Side-chain swaps in a minibinder against nuclear transport factor 2

Target, from Branchiostoma: MNPQFDQVGRQFVEFYYKVFDENRSGLAPLYRQPSMMTFEGVQLIGAEAIMQKLIALPFQKVQHVVTTVDCQPMLDGGVLVMVVGQLKTDDDPPHGFSQTFVLKNDGSNWFIFSDLFRLVVHSV

Starting binder, 66 residues: SEDEEEDDEEEEEAKKMSDEELFQFILNLILRNAGSSSSSSSLRRLFDRLERMYLRRVRRAQRRRQ

Computed backbone of the complex, before any changes:
Amino acid sequence: MNPQFDQVGRQFVEFYYKVFDENRSGLAPLYRQPSMMTFEGVQLIGAEAIMQKLIALPFQKVQHVVTTVDCQPMLDGGVLVMVVGQLKTDDDPPHGFSQTFVLKNDGSNWFIFSDLFRLVVHSV
Amino acid sequence: SEDEEEDDEEEEEAKKMSDEELFQFILNLILRNAGSSSSSSSLRRLFDRLERMYLRRVRRAQRRRQ
């Protein structure tokens, strides 16, 4: 288990959303062939599918405001991260969101193994 | 100081990296130091400079594609 799991998770989240909000195509190095994203219930597997989804999201400006980060260590040295916050896109009112990551290290580099995203309040 | 000279060398090496290499370098540097309470203010400033370097690169790449 990683004894630094809490700091790893928190520092990861800070960097992730800085890159996302600036230019989300810059997140490509984090997603690999075994990576899975579940975005509002839709499952996407692999770096190409995941990045196509992120790039296709229908907004020009975005800001994530993180209110809570919870982290847990995994037996294999990975880190489970739960994020709760607010998401502001373009000129829309902010919406609550939740996002969960499973981070893995391949011996050299960290990457996202799992990524689950939900808006907290759904519109009909 | 010697810490600042080492940070400048790290920054000069980062300038030679590809976009993907720089991303991985920054992330690993941040996460390797995540549990350290002994981080100096110069090390944190280096992290900030490297992050800004990467963000500028991805912004420029996007503009060129448009």

The binder's second helix lay across a largely nonpolar patch formed by the target's Val8, Phe12, Phe15, Pro29, Leu30 and Trp110. Its third helix ran along a more polar edge that included target Lys18, Glu22 and Asn23. Structures and binding outcomes alike were computed, and nothing was measured. Each step altered the parent, the best binder up to that point.

Step 1 was F23W+I26M+R59K. Binder Phe23 had rested on target Phe15, Pro29 and Leu30, Ile26 on Phe15, and Arg59 had paired with Glu22. Predicted affinity decreased sharply, and no reliable complex emerged. Tryptophan may have crowded the patch, though any of the swaps could have contributed.

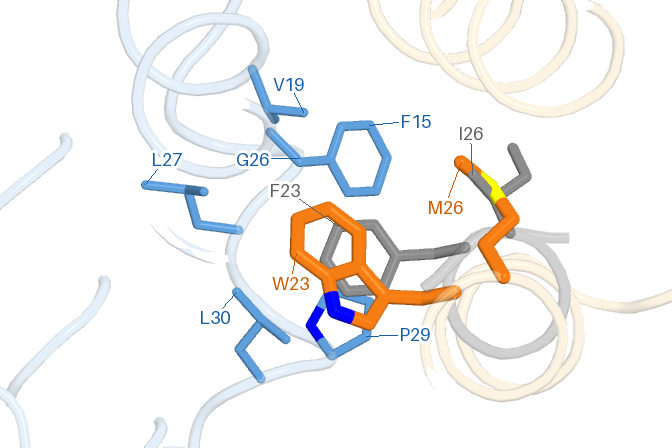
F23W and I26M near target Phe15, Pro29 and Leu30, with old side chains gray, new ones orange and target residues blue. Only one of the repeated predictions is pictured each time, with dashes for its possible hydrogen bonds; a bond that most other predictions lack is treated as absent in the text.

Step 2, N28E+I30E, replaced an asparagine hydrogen-bonded to target Ser108 and Asn109 and an isoleucine lying against Gln11 and Phe15. The variant was predicted to bind more weakly, with its placement uncertain. A carboxylate cannot donate hydrogen bonds as an amide does, and is a poor neighbor for an aromatic face.

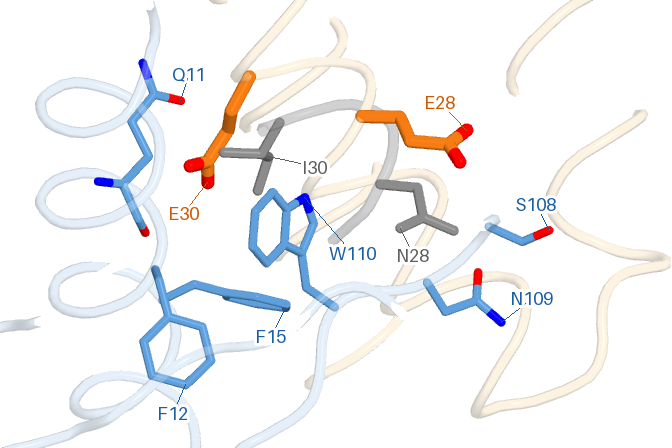
N28E and I30E with target Gln11, Phe15, Ser108 and Asn109.

In step 3, L27K alone changed a leucine that sat on target Phe15. The predicted loss was large, and the binder found no convincing position. The likely cost was burying a charge in a nonpolar patch.

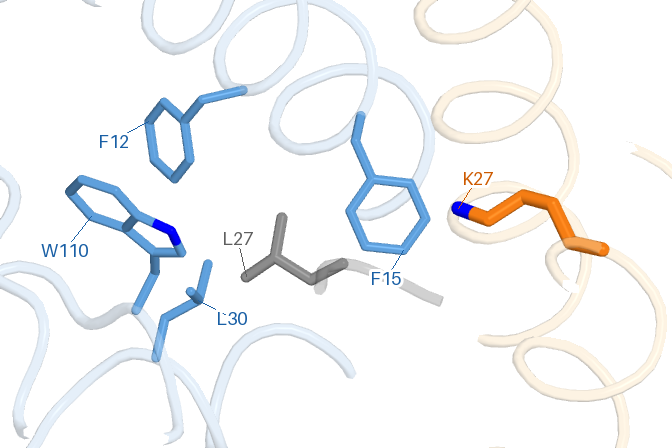
L27K, overlaid on the parent's pose, with target Phe12, Phe15, Leu30 and Trp110.

Step 4 was E20Y, at a glutamate touching target Pro29. This was expected to reduce affinity, and it left the docking uncertain. Aromatic rings often stack well on proline, so the contacts offered no clear explanation.

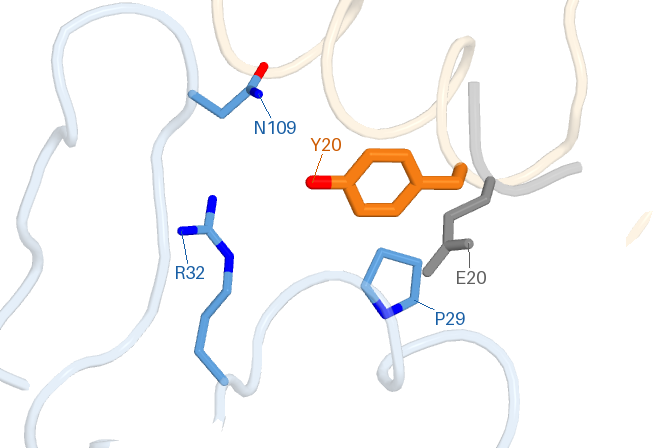
E20Y beside target Pro29, Arg32 and Asn109.

Step 5 combined D3T+L27F+G35A. Binder Asp3 had no lasting contact, Leu27 met target Phe15, and the Gly35 backbone hydrogen-bonded to Gln4. Predicted affinity decreased, without a dependable model of the complex. Phenylalanine may have fitted less well than leucine, or alanine may have disturbed the backbone at 35.

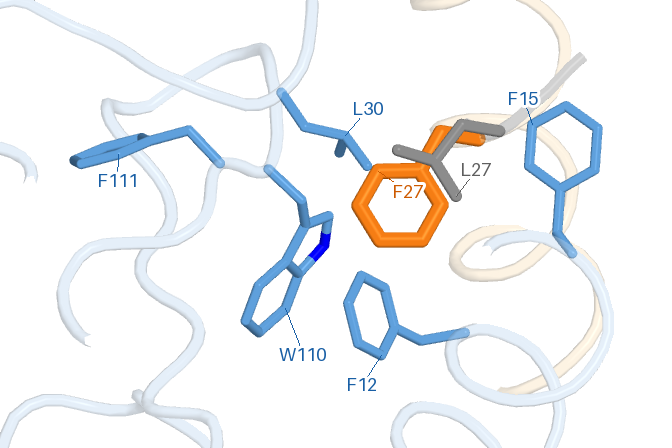
L27F among target Phe12, Phe15, Leu30 and Trp110.

Step 6 was Q24I+S36E. Binder Gln24 had hydrogen-bonded to the backbone of target Pro29 and touched Asn109, while Ser36 had no regular partner. The modelled interface improved, and this became the parent. Ile24 lay against Pro29, and binder Leu27 reached target Leu30, although several contacts were lost, including the bond from binder Asn28 to Ser108. Since Glu36 also lacked a partner, nonpolar packing at 24 was the likelier cause, but it was not tested alone.

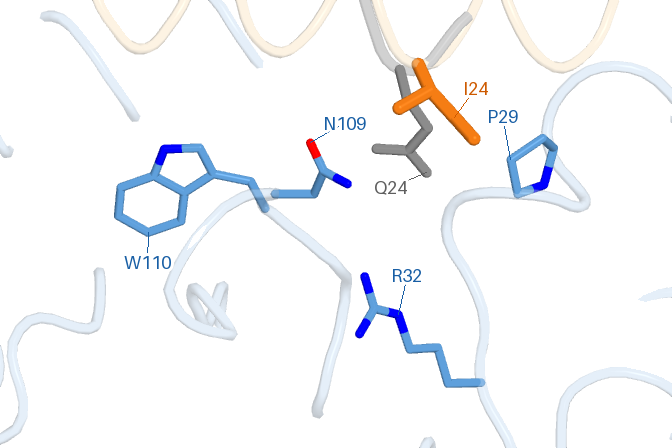
Q24I with target Pro29, Asn109 and Trp110.

Step 7, R32N, shortened a binder arginine that only grazed target Ser108. The design was predicted to bind more tightly, and the swap was kept. Asn32 hydrogen-bonded to the target's Ser108 backbone and to Trp110. A short amide probably met these groups more readily than a long, mobile side chain.

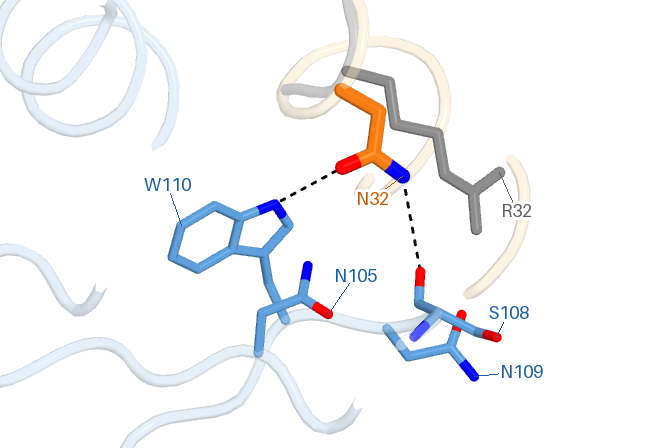
R32N near target Ser108, Asn109 and Trp110.

In step 8, A34F enlarged an alanine nestled against target Gln7 and Val8. The modelled interface deteriorated. Phe34 touched only Gln7, and although binder Arg44 gained a hydrogen bond to target Gln11, Leu27 lost Leu30 and Leu55 lost Glu22. The ring may have been too large to let the helices settle.

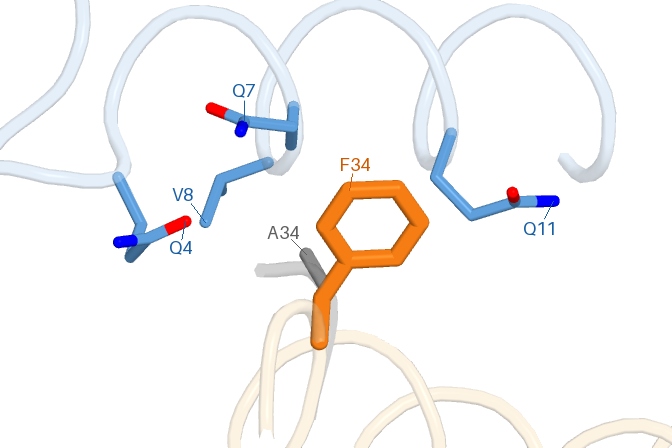
A34F with target Gln7, Val8 and Gln11.

Step 9 was F23M+N28L+E51F. In the parent, Phe23 spanned the target from Phe15 to Leu30, Asn28 hydrogen-bonded to Asn109 and the Trp110 backbone, and Glu51 touched Phe15 and formed a salt bridge with Lys18. Predicted affinity fell steeply, and no trustworthy arrangement was found. The side chains at 28 and 51 could no longer make those polar interactions, and bulk at 51 may have added to the cost.

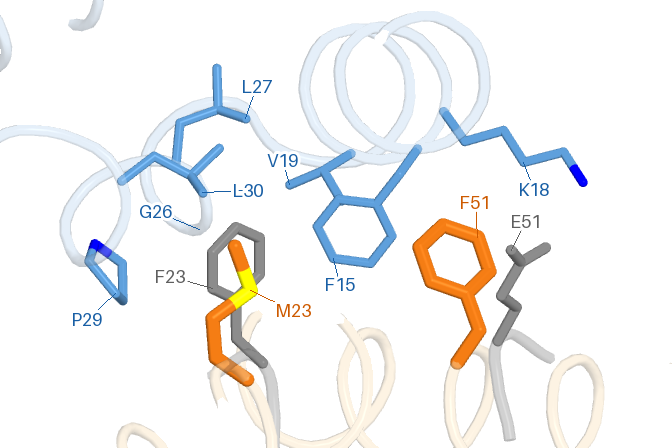
F23M and E51F around target Phe15, Lys18, Pro29 and Leu30.

Step 10, F23A+N28S+E51T, put smaller residues at the same positions, with the same parent contacts at stake. The result was a large predicted gain and a new parent. Ala23 touched just target Pro29, Ser28 kept the bonds to Asn109 and the Trp110 backbone, and Thr51 lay against Phe15 and Lys18 with no salt bridge. Binder Leu27 now reached target Phe12 and Trp110, while Asn32 lost its bond to Ser108. Trimming plausibly let the second helix sit deeper, though no single swap could be credited.

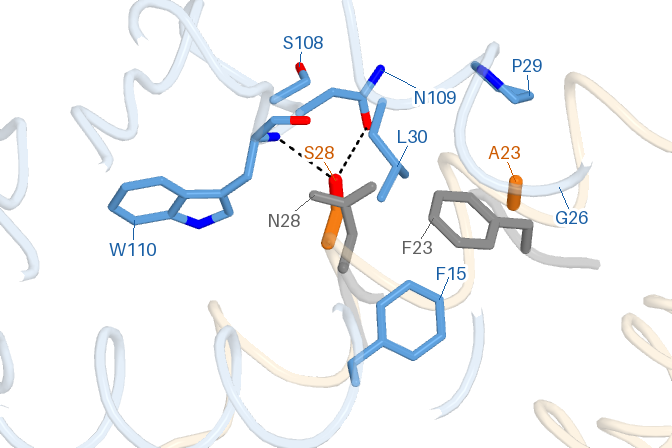
F23A and N28S with target Phe15, Pro29, Asn109 and Trp110.

Step 11 was A23G+D48Y, changing the alanine on target Pro29 and an aspartate that only brushed Lys18. Predicted affinity was essentially unchanged, so the parent stayed. Gly23 skimmed Pro29 and Leu30, and Tyr48 found no stable partner. Binder Arg59 lost its salt bridge to Glu22, while Val58 and Gln62 picked up target Ser25. Position 23 apparently needed little side chain, although opposing effects may have cancelled.

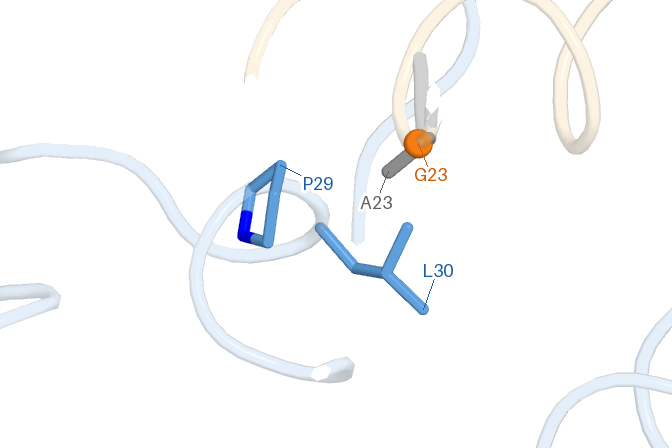
A23G next to target Pro29 and Leu30.

Step 12, S1G+D48Y, paired the same swap near target Lys18 with one at the binder's non-contacting first residue. This version was predicted to bind more weakly. Here Tyr48 touched and hydrogen-bonded to target Glu14, and binder Phe47 met Glu14 and Phe15, but Leu27 lost Phe12. New contacts at the rim may not have repaid looser central packing.

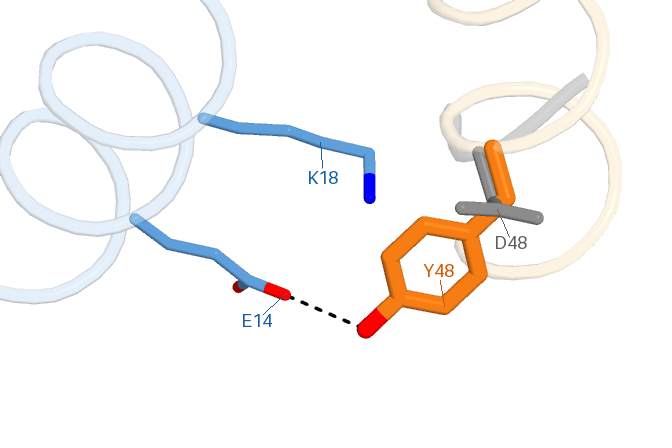
D48Y with target Glu14 and Lys18.

Step 13 was I26A+I30R+D48Y. Both isoleucines had covered target Phe15, with Ile30 also touching Gln11, and Asp48 lay at the fringe of Lys18. The swaps were expected to reduce affinity greatly, and the binder could not be placed with confidence. Uncovering Phe15 while setting a charge beside it was a plausible cause.

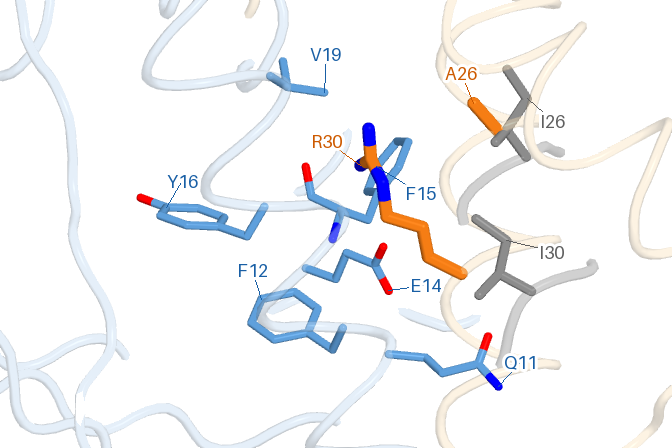
I26A and I30R, overlaid on the parent's pose, with target Gln11, Phe12 and Phe15.

In step 14, I26A+S38A again shortened the isoleucine on target Phe15, along with a serine in marginal contact with Gln7. A predicted loss followed. Ala38 settled on Gln7 and binder Asn32 gained hydrogen bonds, but Ala26 scarcely reached Phe15. Binder Ile30 also lost that ring, and Leu27 lost target Trp110, suggesting that Ile26 had supported its neighbors' packing.

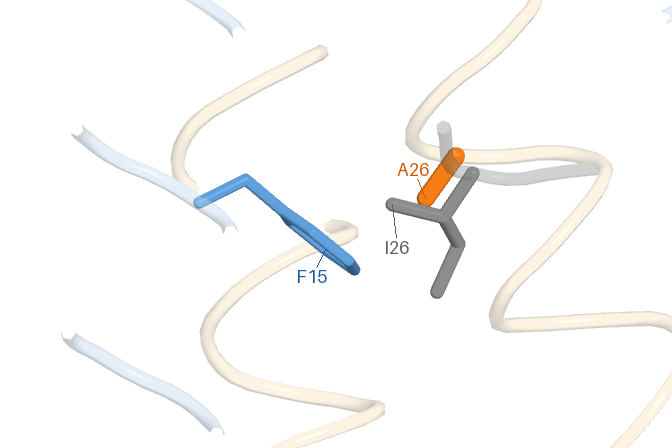
I26A beside target Phe15.

Step 15 was N32H+A34E+L55D. Binder Asn32 had bonded to target Trp110, Ala34 had fitted against Gln7, Val8 and Gln11, and Leu55 against Val19 and Glu22. The variant was predicted to bind far more weakly, with no well-defined complex. Asp55 would have put a like charge near Glu22, and Glu34 a longer, charged group in a snug spot, but their effects could not be separated from that of His32.

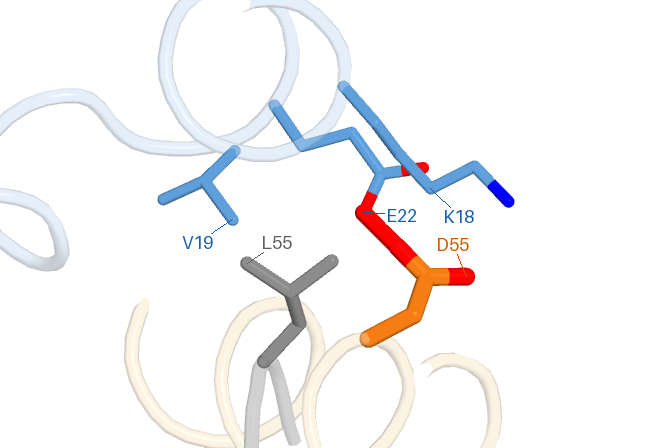
L55D with target Lys18, Val19 and Glu22.

Step 16, I26V+I30Y+F47A, changed both isoleucines on target Phe15 and a binder phenylalanine with no persistent target contact. The modelled interface deteriorated markedly. Val26 and Tyr30 still touched Phe15, but Tyr30 missed Gln11, binder Ile24 lost target Pro29, and Leu27 lost Phe12. The altered shapes may have shifted the helix, or Phe47 may have helped hold the binder's own helices together.

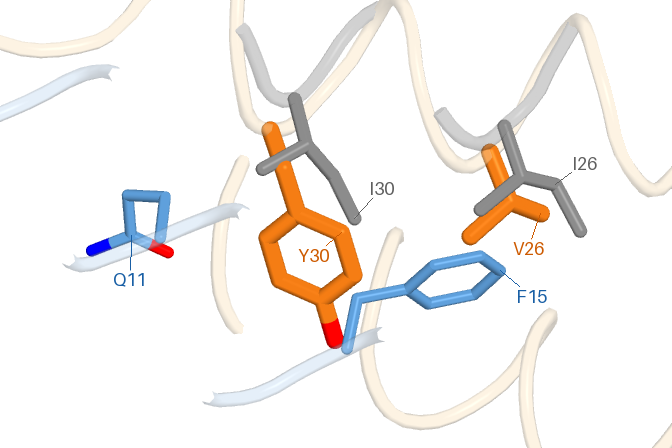
I26V and I30Y with target Gln11 and Phe15.

The best design overall came from step 10 and carried F23A+Q24I+N28S+R32N+S36E+E51T. It had a confidently modelled interface and was predicted to bind far more tightly than the starting binder.

Final binder: SEDEEEDDEEEEEAKKMSDEELAIFILSLILNNAGESSSSSSLRRLFDRLTRMYLRRVRRAQRRRQ

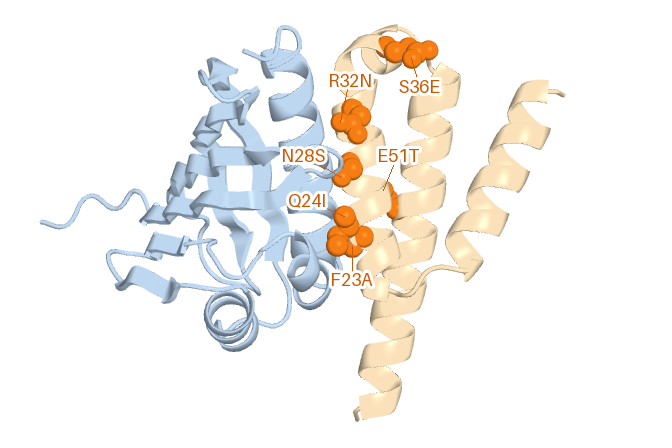
The final complex, with the target pale blue, the binder pale orange and side chains that differ from the start as orange spheres.

For this target, the predictions favored an aliphatic core on the binder's second helix: Leu27 and Leu31 against target Phe12 and Trp110, Ile26 and Ile30 covering Phe15, and Ile24 on Pro29. Around it they favored small residues, with alanine at binder positions 23 and 34 and threonine at 51. Short polar side chains, Ser28 and Asn32, supplied hydrogen bonds to the target's Asn109 and Trp110. On the third helix, the best model retained Leu55 against target Val19, Arg59 paired with Glu22, and Gln62 bonded to Asn23, though none of these was tested alone.

The predictions argued against lysine at binder position 27 and added aromatic bulk at 20 or 34. Less directly, since other swaps came along, they disfavored charge at 30 or 55, shortening Ile26, and trading central packing for extra contacts at the rim.